# A nanobody against a bacterial SnoaL-like domain

A methionine projects from one of the helices of our target, a bacterial SnoaL-like domain-containing protein, offering a greasy patch to any approaching loop. We followed a nanobody at that site through rounds of mutation, each applied to the current lead, the best design so far. Structures and changes in binding were all predicted, never measured.

The target: MKKYLITLLIINFFSLGCENQKNITDDQVINIVREFFDAFDVNNKDRDKNLSKIVTDDFIICELGKFYKLDEFLDLVDPMLSSMISTSWNLTDHVVTIDNGIAHSFHNNSGVFTNVDENGVKTNTHMKWLESALVVNEQGSLKLKYYQSENISSKVDTIQ

The starting nanobody: QVQLVESGGGSVQAGGSLRLSCAASGNTRRIMSNGWFRQAPGKEREGVAALDIFLNLSYYADSVKGRFTVSLDNAKNTVYLQMNSLKPEDTALYYCAATKKYLPGRLSGEDDYDYWGQGTQVTVSA

Predicted structure:
């Protein structure tokens, strides 16, 4: 009589599956929004490379009553940015809501920009916005999917 | 290439109102500023109003402040000049202009504008 011993092949270690669950934090959401504006800093020479890492392929920004794809938005702002010698954005009062790999935030944004014209005349432009962002997790990377800006004030001062 | 077409000119009595329209077509995406100019008979062409689109700021000649308002319908690519409390001295050929230059903080001169309409006549009778 042959007794056959069934050997149970026990895969010898527990799955480490909990390592794949990363919680999105408020600070990570705030940072991705900050990185978007850092890309537009007048001293940044890597704008397009920086932006490609932090926005989704289908990214949309709403400005002045229109929706723009990233390339369309860059075309819109490039004439303004090319004359600037100083750029500054101050984002404050962030409110973040996170649910299951998606985050929404809204905040105040105060910008100050200095440009110089062909005659050497300098101007300071002060802008304030109410803004919101939709942030998604794409394969472990946080990215902006949607951004909305509502300009609430603008002021231009000539300086010498 | 951008094309500008004015409309809405005509004749009114003093104290009346008109609304001029400037419809833009072609490659309008990068228009940064619109302007309105006028030329009265025997006079040099003068700037009347300007709109900085991105800043949403308007600028006016002193002679029209408080009476004229420039605005934009961005969905229609159309700029408006609302003219209220019209005076006989407002009689002129009115031109719409546009530029892709960033021109903050002032009512710009005609040399700053790249694209021009053909003009629409406004006549204000006493």
């Amino acid at each position: 009589m042959k007794k056959y011993l069934i050997t149970l092949l026990i895969i010898n270690f527990f799955s480490l599956g909990c390592e794949n669950q990363k919680n999105i934090t408020d600070d990570q959401v705030i940072n991705i929004v900050r990185e978007f504006f850092d890309a537009f800093d007048v001293n940044n020479k890597d704008r397009d490379k920086n932006l490609s890492k932090i926005v989704t392929d289908d990214f949309i920004i709403c400005e002045l009553g229109k929706f723009y794809k990233l390339d369309e938005f860059l075309d819109l702002v490039d004439p303004m940015l090319s004359s600037m010698i100083s750029t500054s954005w101050n984002l404050t009062d962030h409110v973040v809501t996170i649910d299951n790999g998606i985050a929404h935030s809204f905040h105040n944004n105060s910008g100050v920009f200095t440009n110089v014209d062909e005659n050497g005349v300098k101007t300071n432009t002060h802008m304030k916005w109410l803004e919101s962002a939709l942030v998604v997790n794409e394969q472990g990377s946080l990215k902006l999917k949607y951004y909305q800006s509502e300009n609430i004030s603008s002021k231009v001062d000539t300086i010498q | 290439q951008v094309q500008l077409v004015e409309s809405g000119g005509g004749s009114v009595q003093a104290g009346g109102s008109l609304r001029l329209s400037c419809a833009a077509s072609g490659n309008t995406r990068r228009i940064m500023s619109n302007g309105w100019f006028r030329q009265a008979p025997g006079k040099e062409r003068e700037g009347v109003a300007a709109l900085d689109i991105f800043l949403n700021l308007s600028y006016y000649a002193d002679s029209v402040k408080g009476r004229f308002t420039v605005s934009l319908d961005n969905a229609k690519n159309t700029v408006y000049l609302q003219m209220n409390s019209l005076k006989p001295e407002d009689t002129a050929l009115y031109y719409c202009a546009a530029t892709k230059k960033y021109l903050p903080g002032r009512l710009s001169g005609e040399d700053d504008y790249d694209y021009w309409g053909q003009g629409t006549q406004v006549t204000v009778s006493a």

Numbering runs sequentially along each chain, without an antibody scheme. The methionine was target M80, initially touched by binder F54 in CDR2 and Y102 in CDR3.

## CDR2 and the target's strands

Round 1 paired I53L with L55S. Binder I53 had grazed target L64, while L55 lay against target T125 and M127 and hydrogen-bonded through its backbone to S154. The pair seemed not to matter for predicted binding, and the lead stayed. Serine lost the packing but kept the hydrogen bond, which needs no particular side chain.

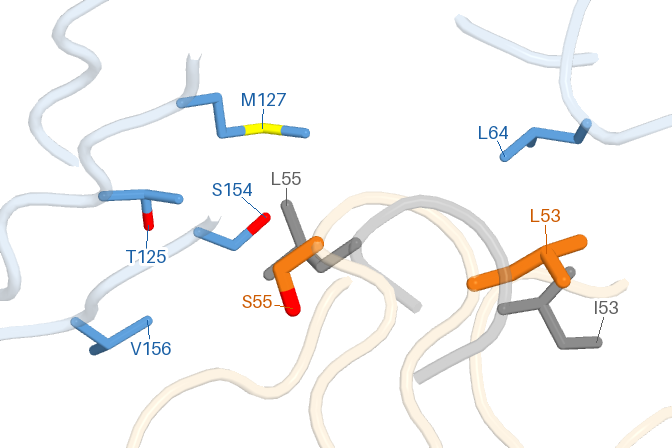
L55S and I53L near target L64, T125, M127 and S154, with old side chains gray, new ones orange and target residues blue. These views use one predicted model apiece and draw its polar contacts as dashes; the text follows the consensus of the predictions, so the two can differ.

Round 2 tried I53D, again at the residue brushing target L64. It was worth a look because it severely impaired predicted binding. No reliable pose emerged, perhaps because a charge is costly beside a hydrophobic neighbor.

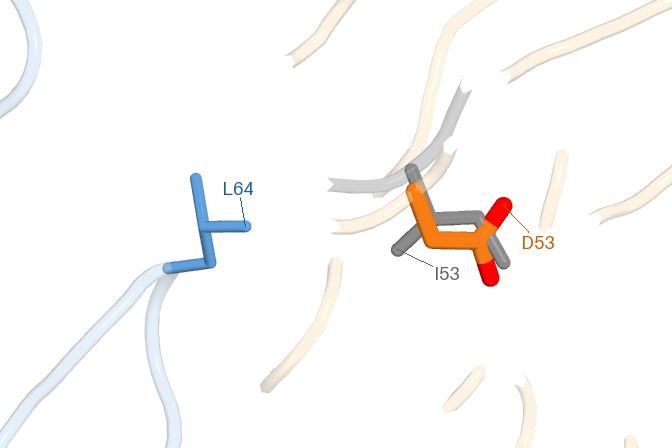
I53D beside target L64.

Round 3 combined I53L with N56R, whose original side chains barely reached target L64 and N151, respectively. Carrying both, the binder formed a stronger predicted interaction and became the current lead. Both contacts stayed faint, and binder L55 added packing on target S154. That explained little, and neither mutation could take the credit alone.

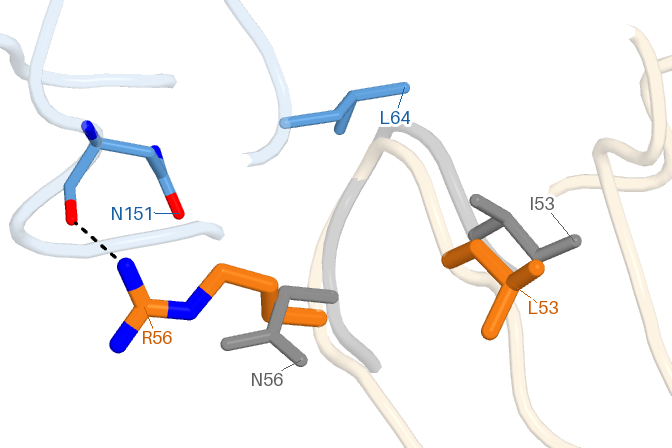
N56R and I53L with target N151 and L64.

## CDR3 and the methionine patch

Round 4 made Y102V, replacing the ring that rested on target M80. Predicted affinity fell far below the lead's. The variant had no dependable pose; a short, branched valine probably could not cover the methionine as a broad ring did.

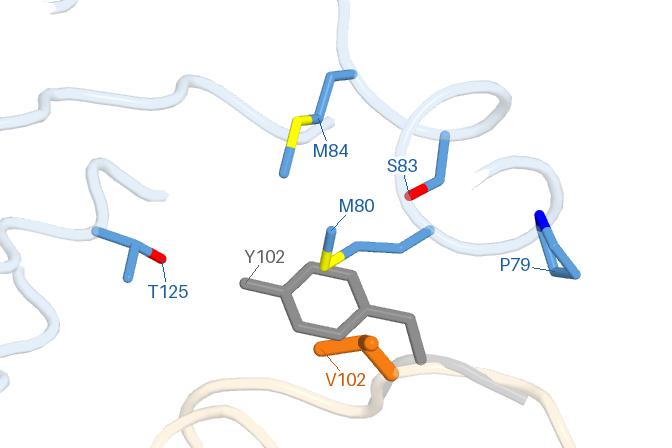
Y102V near target P79, M80, S83, M84 and T125.

Round 5 brought R29V, L55F, K100S and P104I. Binder R29 had a salt bridge to target E72, a hydrogen bond to the F67 backbone and packing on Y68. L55 lay on target T125, M127 and S154, K100 skimmed P79, and P104 skimmed V156 and nearby residues.

The set seemed to hurt predicted binding badly. Binder F55 reached target M80, M84 and F113, and I104 settled on V156, but V29 and S100 made no lasting contact. Losing the arginine's polar network may have outweighed the added packing, although this round could not separate the causes.

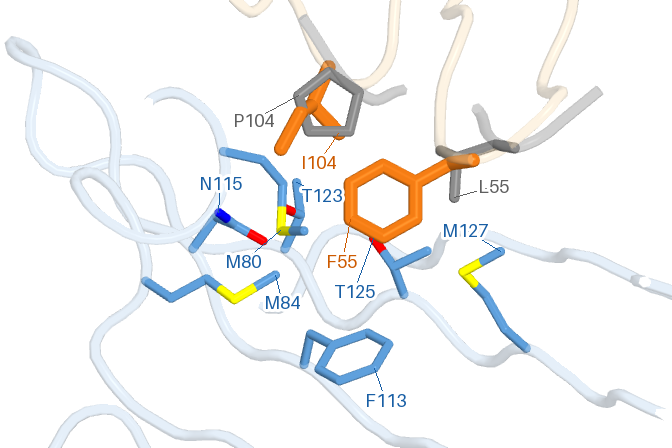
L55F and P104I among target M80, M84, F113, T125 and M127.

## CDR1 along the helix

Round 6 tested R30L, where the arginine had leaned on target D75. This one deserved attention because it improved predicted binding, giving a new lead. Leucine touched both target D75 and L76, and binder framework residue N74 gained a hydrogen bond to target K66. The arginine had shown no salt bridge, so a compact hydrophobic group plausibly suited this helix face better.

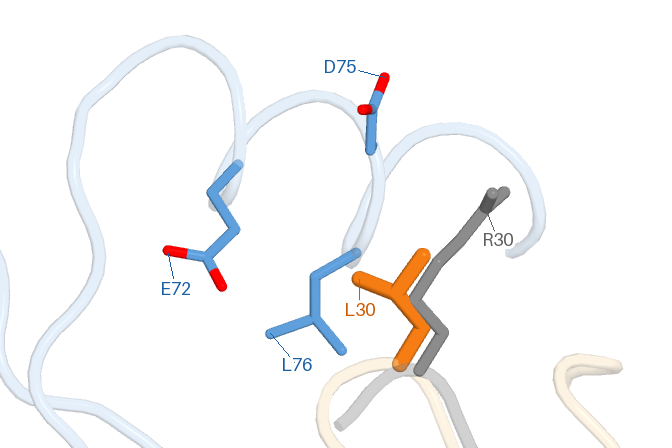
R30L beside target E72, D75 and L76.

Round 7 made R29G, removing a side chain that packed on target K66 and Y68, hydrogen-bonded to the F67 backbone and paired with E72. With glycine there, the modelled interaction was far weaker than the lead's. Only a backbone hydrogen bond to target Y68 survived at that position. This single mutation suggested that the arginine was an anchor, though glycine may also have loosened the loop.

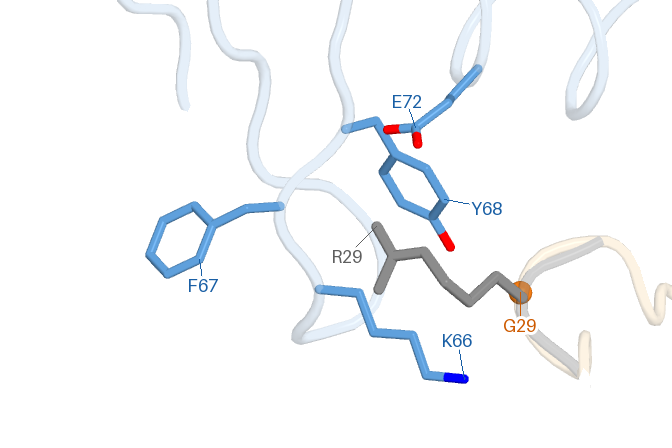
R29G with target K66, F67, Y68 and E72.

## Across the helix and strands

Round 8 combined M32L, L55T, Y102W and D112F. Binder M32 had touched target L76; L55 touched T125, M127 and S154; Y102 touched M80 and N115; and D112 had no steady partner. Predicted affinity rose, and all four mutations entered the current lead.

Binder L32 now spanned target L76 and M80, while W102 covered M80, M84 and T125. Binder T55 gave up target T125 but kept its other contacts, and F112 still had no partner. Nearby, binder F54 gained target W129, and L57 gained K155 and V156. Fuller coverage of the methionine patch was a plausible reason, but no mutation was isolated.

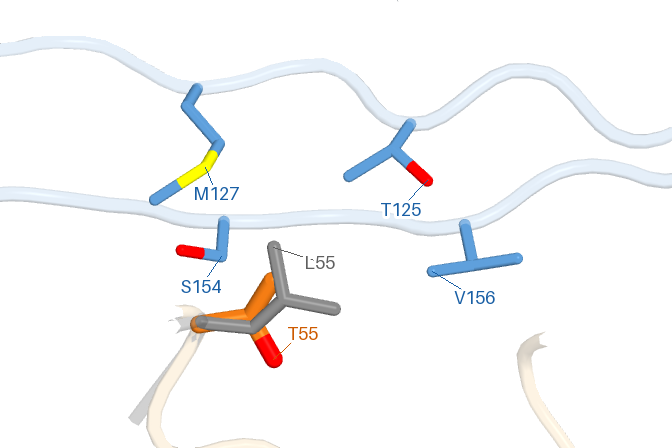
L55T near target T125, M127, S154 and V156.

Round 9 joined L30Q and F54T. Binder L30 had rested on target D75 and L76, and F54 on M80, M127 and W129. Together they seemed to hurt predicted binding. Glutamine kept its packing and added hydrogen bonds to the backbone of target E72 and L76, while threonine lost W129. Those bonds may not have repaid the loss of hydrophobic surface.

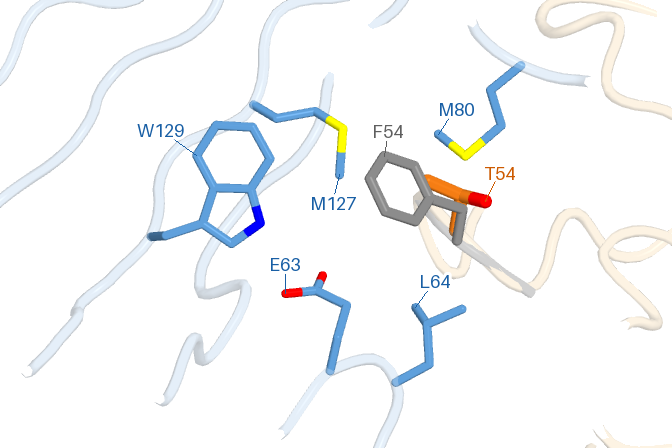
F54T among target L64, M80, M127 and W129.

Round 10 tried L53W, at the leucine that lightly touched target L64. It merited a look because it sharply impaired predicted binding. Tryptophan only brushed target L64 and K66, and the hydrogen bond to K66 passed from binder N74 to N77. The contacts hardly explained so large a drop; the bulky ring may have strained the loop.

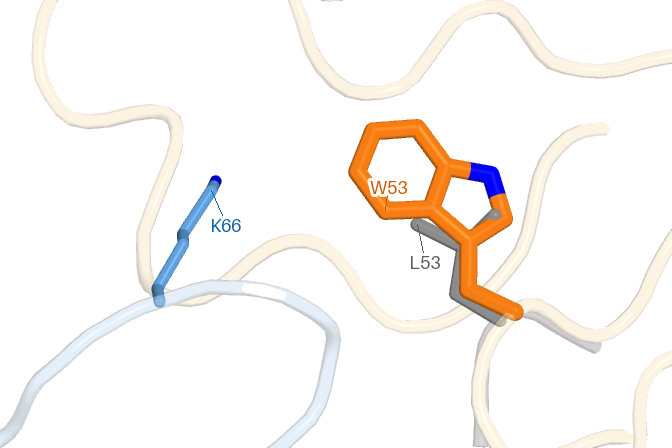
L53W beside target K66.

Round 11 made L30R, returning arginine to the spot against target D75 and L76. Carrying it, the binder had a weaker predicted interaction than the lead. Contact with target L76 vanished, as did the bond from binder N74 to target K66. This mirrored round 6 and supported leucine here.

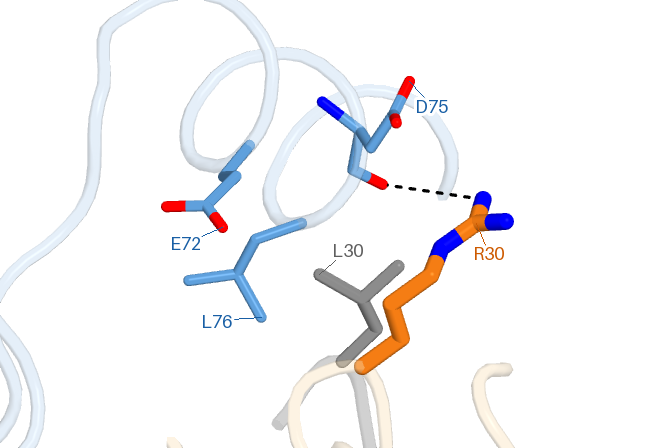
L30R near target E72, D75 and L76.

## The strand-facing loops and their neighbors

Round 12 introduced R29V, T55Y, R56N and G105V. Binder R29 had held target K66 through Y68 and E72, and T55 lay on M127 and S154. R56 and G105 barely met target N151 and V156, respectively. Computed affinity dropped steeply, and no trustworthy pose remained. Losing R29 was a likely contributor, given round 7, though the other mutations could have added harm.

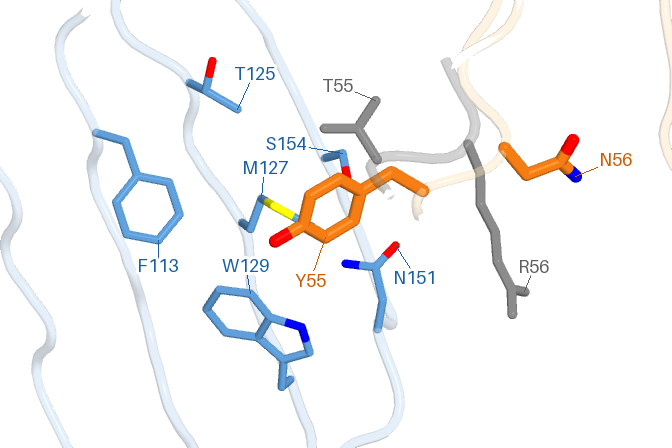
T55Y and R56N overlaid on the lead's pose, near target M127, W129, N151 and S154.

Round 13 paired F54K with T55K, replacing the binder residues that covered target M80, M127, W129 and S154. The pair seemed to hurt predicted binding greatly, leaving no convincing pose. Burying two positive charges against a largely hydrophobic surface would probably be expensive.

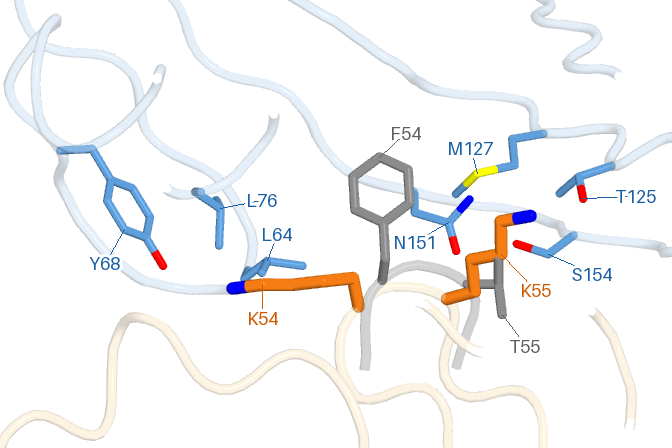
F54K and T55K overlaid on the lead's pose, near target L64, L76, M127 and S154.

Round 14 tested L32V, shortening the side chain that bridged target L76 and M80. It was instructive because it hardly moved predicted binding, so the lead stayed. Valine lost target L76 but kept M80, and binder F54 traded target W129 for F113. The patch apparently tolerated modest repacking.

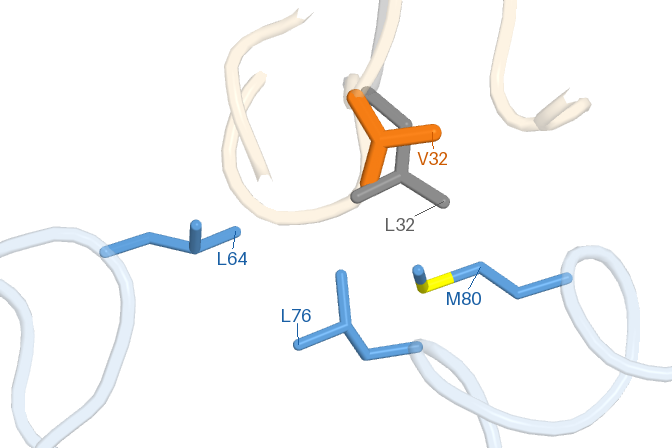
L32V with target L64, L76 and M80.

Round 15 made G105F, where the glycine had just grazed target V156. With this mutation, the predicted interaction was much weaker than the lead's. Phenylalanine lay on target M80, M84, N115, T125 and M127, but the binder had adopted a different pose. The ring probably could not fit the original arrangement.

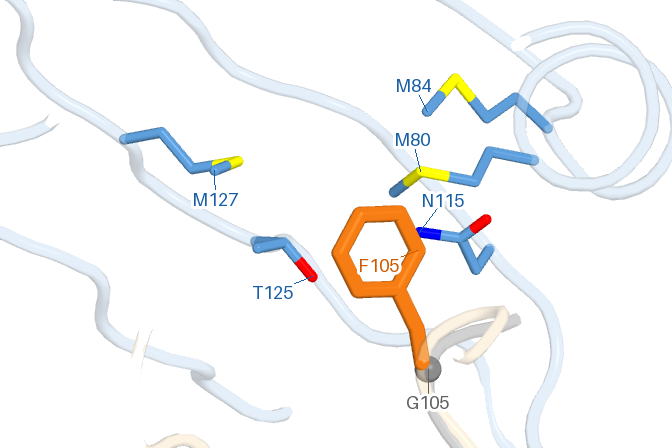
G105F near target M80, M84, N115, T125 and M127, with the lead overlaid.

## The rim and center of the site

Round 16 combined R29F, L53Q, T55S and L57K. Binder R29 had gripped target E72 and the K66 to Y68 stretch, and L53 brushed L64. Binder T55 sat on target M127 and S154, and L57 ran along S154, K155 and V156. Expected affinity decreased greatly, with no credible pose. Phenylalanine could not supply the salt bridge, and lysine beside target K155 might have been repelled, but the causes remained entangled.

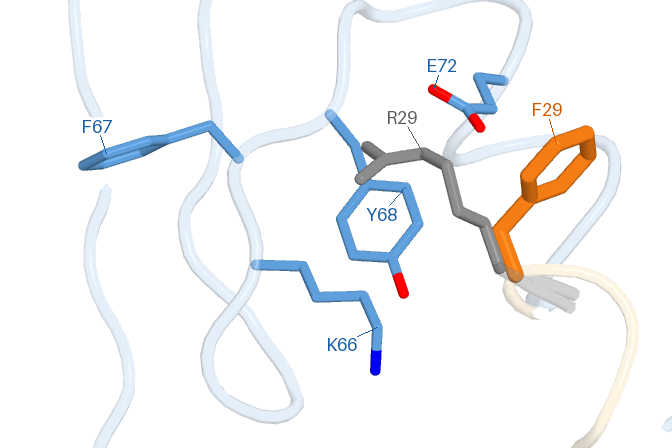
R29F overlaid on the lead's pose, with target K66, F67, Y68 and E72.

Round 17 brought R29Y, L30R, L32M and R106N. Binder R29 had made its usual contacts around target E72, L30 lay on D75 and L76, and L32 on L76 and M80. Binder R106 formed salt bridges with target D117 and E118.

The combination seemed very damaging to predicted binding. Binder Y29 packed on target E72 and hydrogen-bonded to D75 but lost the strand. Binder R30 barely reached the helix, M32 kept the leucine's contacts, and N106 had no stable partner. Losing salt bridges at both edges probably contributed.

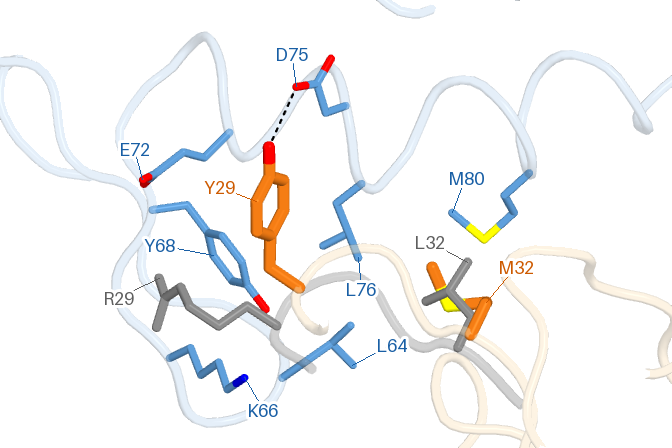
R29Y and L32M near target K66, Y68, E72, D75, L76 and M80.

Round 18 paired F54W with R56Y. Binder F54 had covered target M80, M127 and W129, while R56 skimmed N151. The pair was informative because it left predicted binding about level, and the lead stayed. Tryptophan added target M84 and F113, and tyrosine packed on N151, while binder W102 lost target T125. The extra contacts brought no evident benefit.

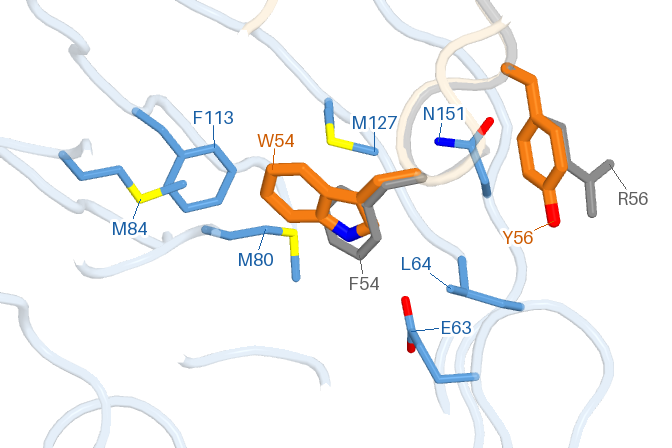
F54W and R56Y among target M80, M84, F113, M127 and N151.

## What the target wants

The best design was the lead from round 8, carrying R30L, M32L, I53L, L55T, N56R, Y102W and D112F. Its interface was modelled with confidence, and its predicted binding was far better than the start's.

Its sequence: QVQLVESGGGSVQAGGSLRLSCAASGNTRLILSNGWFRQAPGKEREGVAALDLFTRLSYYADSVKGRFTVSLDNAKNTVYLQMNSLKPEDTALYYCAATKKWLPGRLSGEDFYDYWGQGTQVTVSA

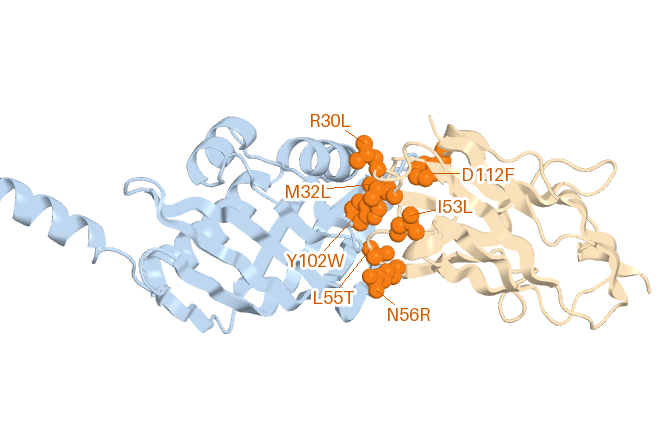
The final complex, with the target pale blue, the binder pale orange and side chains differing from the start as orange spheres.

The predictions favored a hydrophobic center over target M80, M84, M127 and W129, with aromatic rings at binder 54 and 102 and a modest aliphatic side chain at 32. Along the helix, they preferred leucine at binder 30 against target D75 and L76. On the strands, binder 55 accepted leucine, serine or threonine while its backbone held target S154, and L57 lay alongside.

At the rim, they favored arginine at binder 29, which engaged target E72 and the F67 backbone. Binder R106 paired with target D117 and E118, and N74 bonded to L64 and K66, though neither was tested alone.

They disfavored replacing binder R29, shrinking 102 to valine, putting lysines at 54 and 55 together, placing aspartate or tryptophan at 53, and adding a ring at G105. Even positions that barely touched the target could be choosy, and more contacts did not reliably mean stronger predicted binding.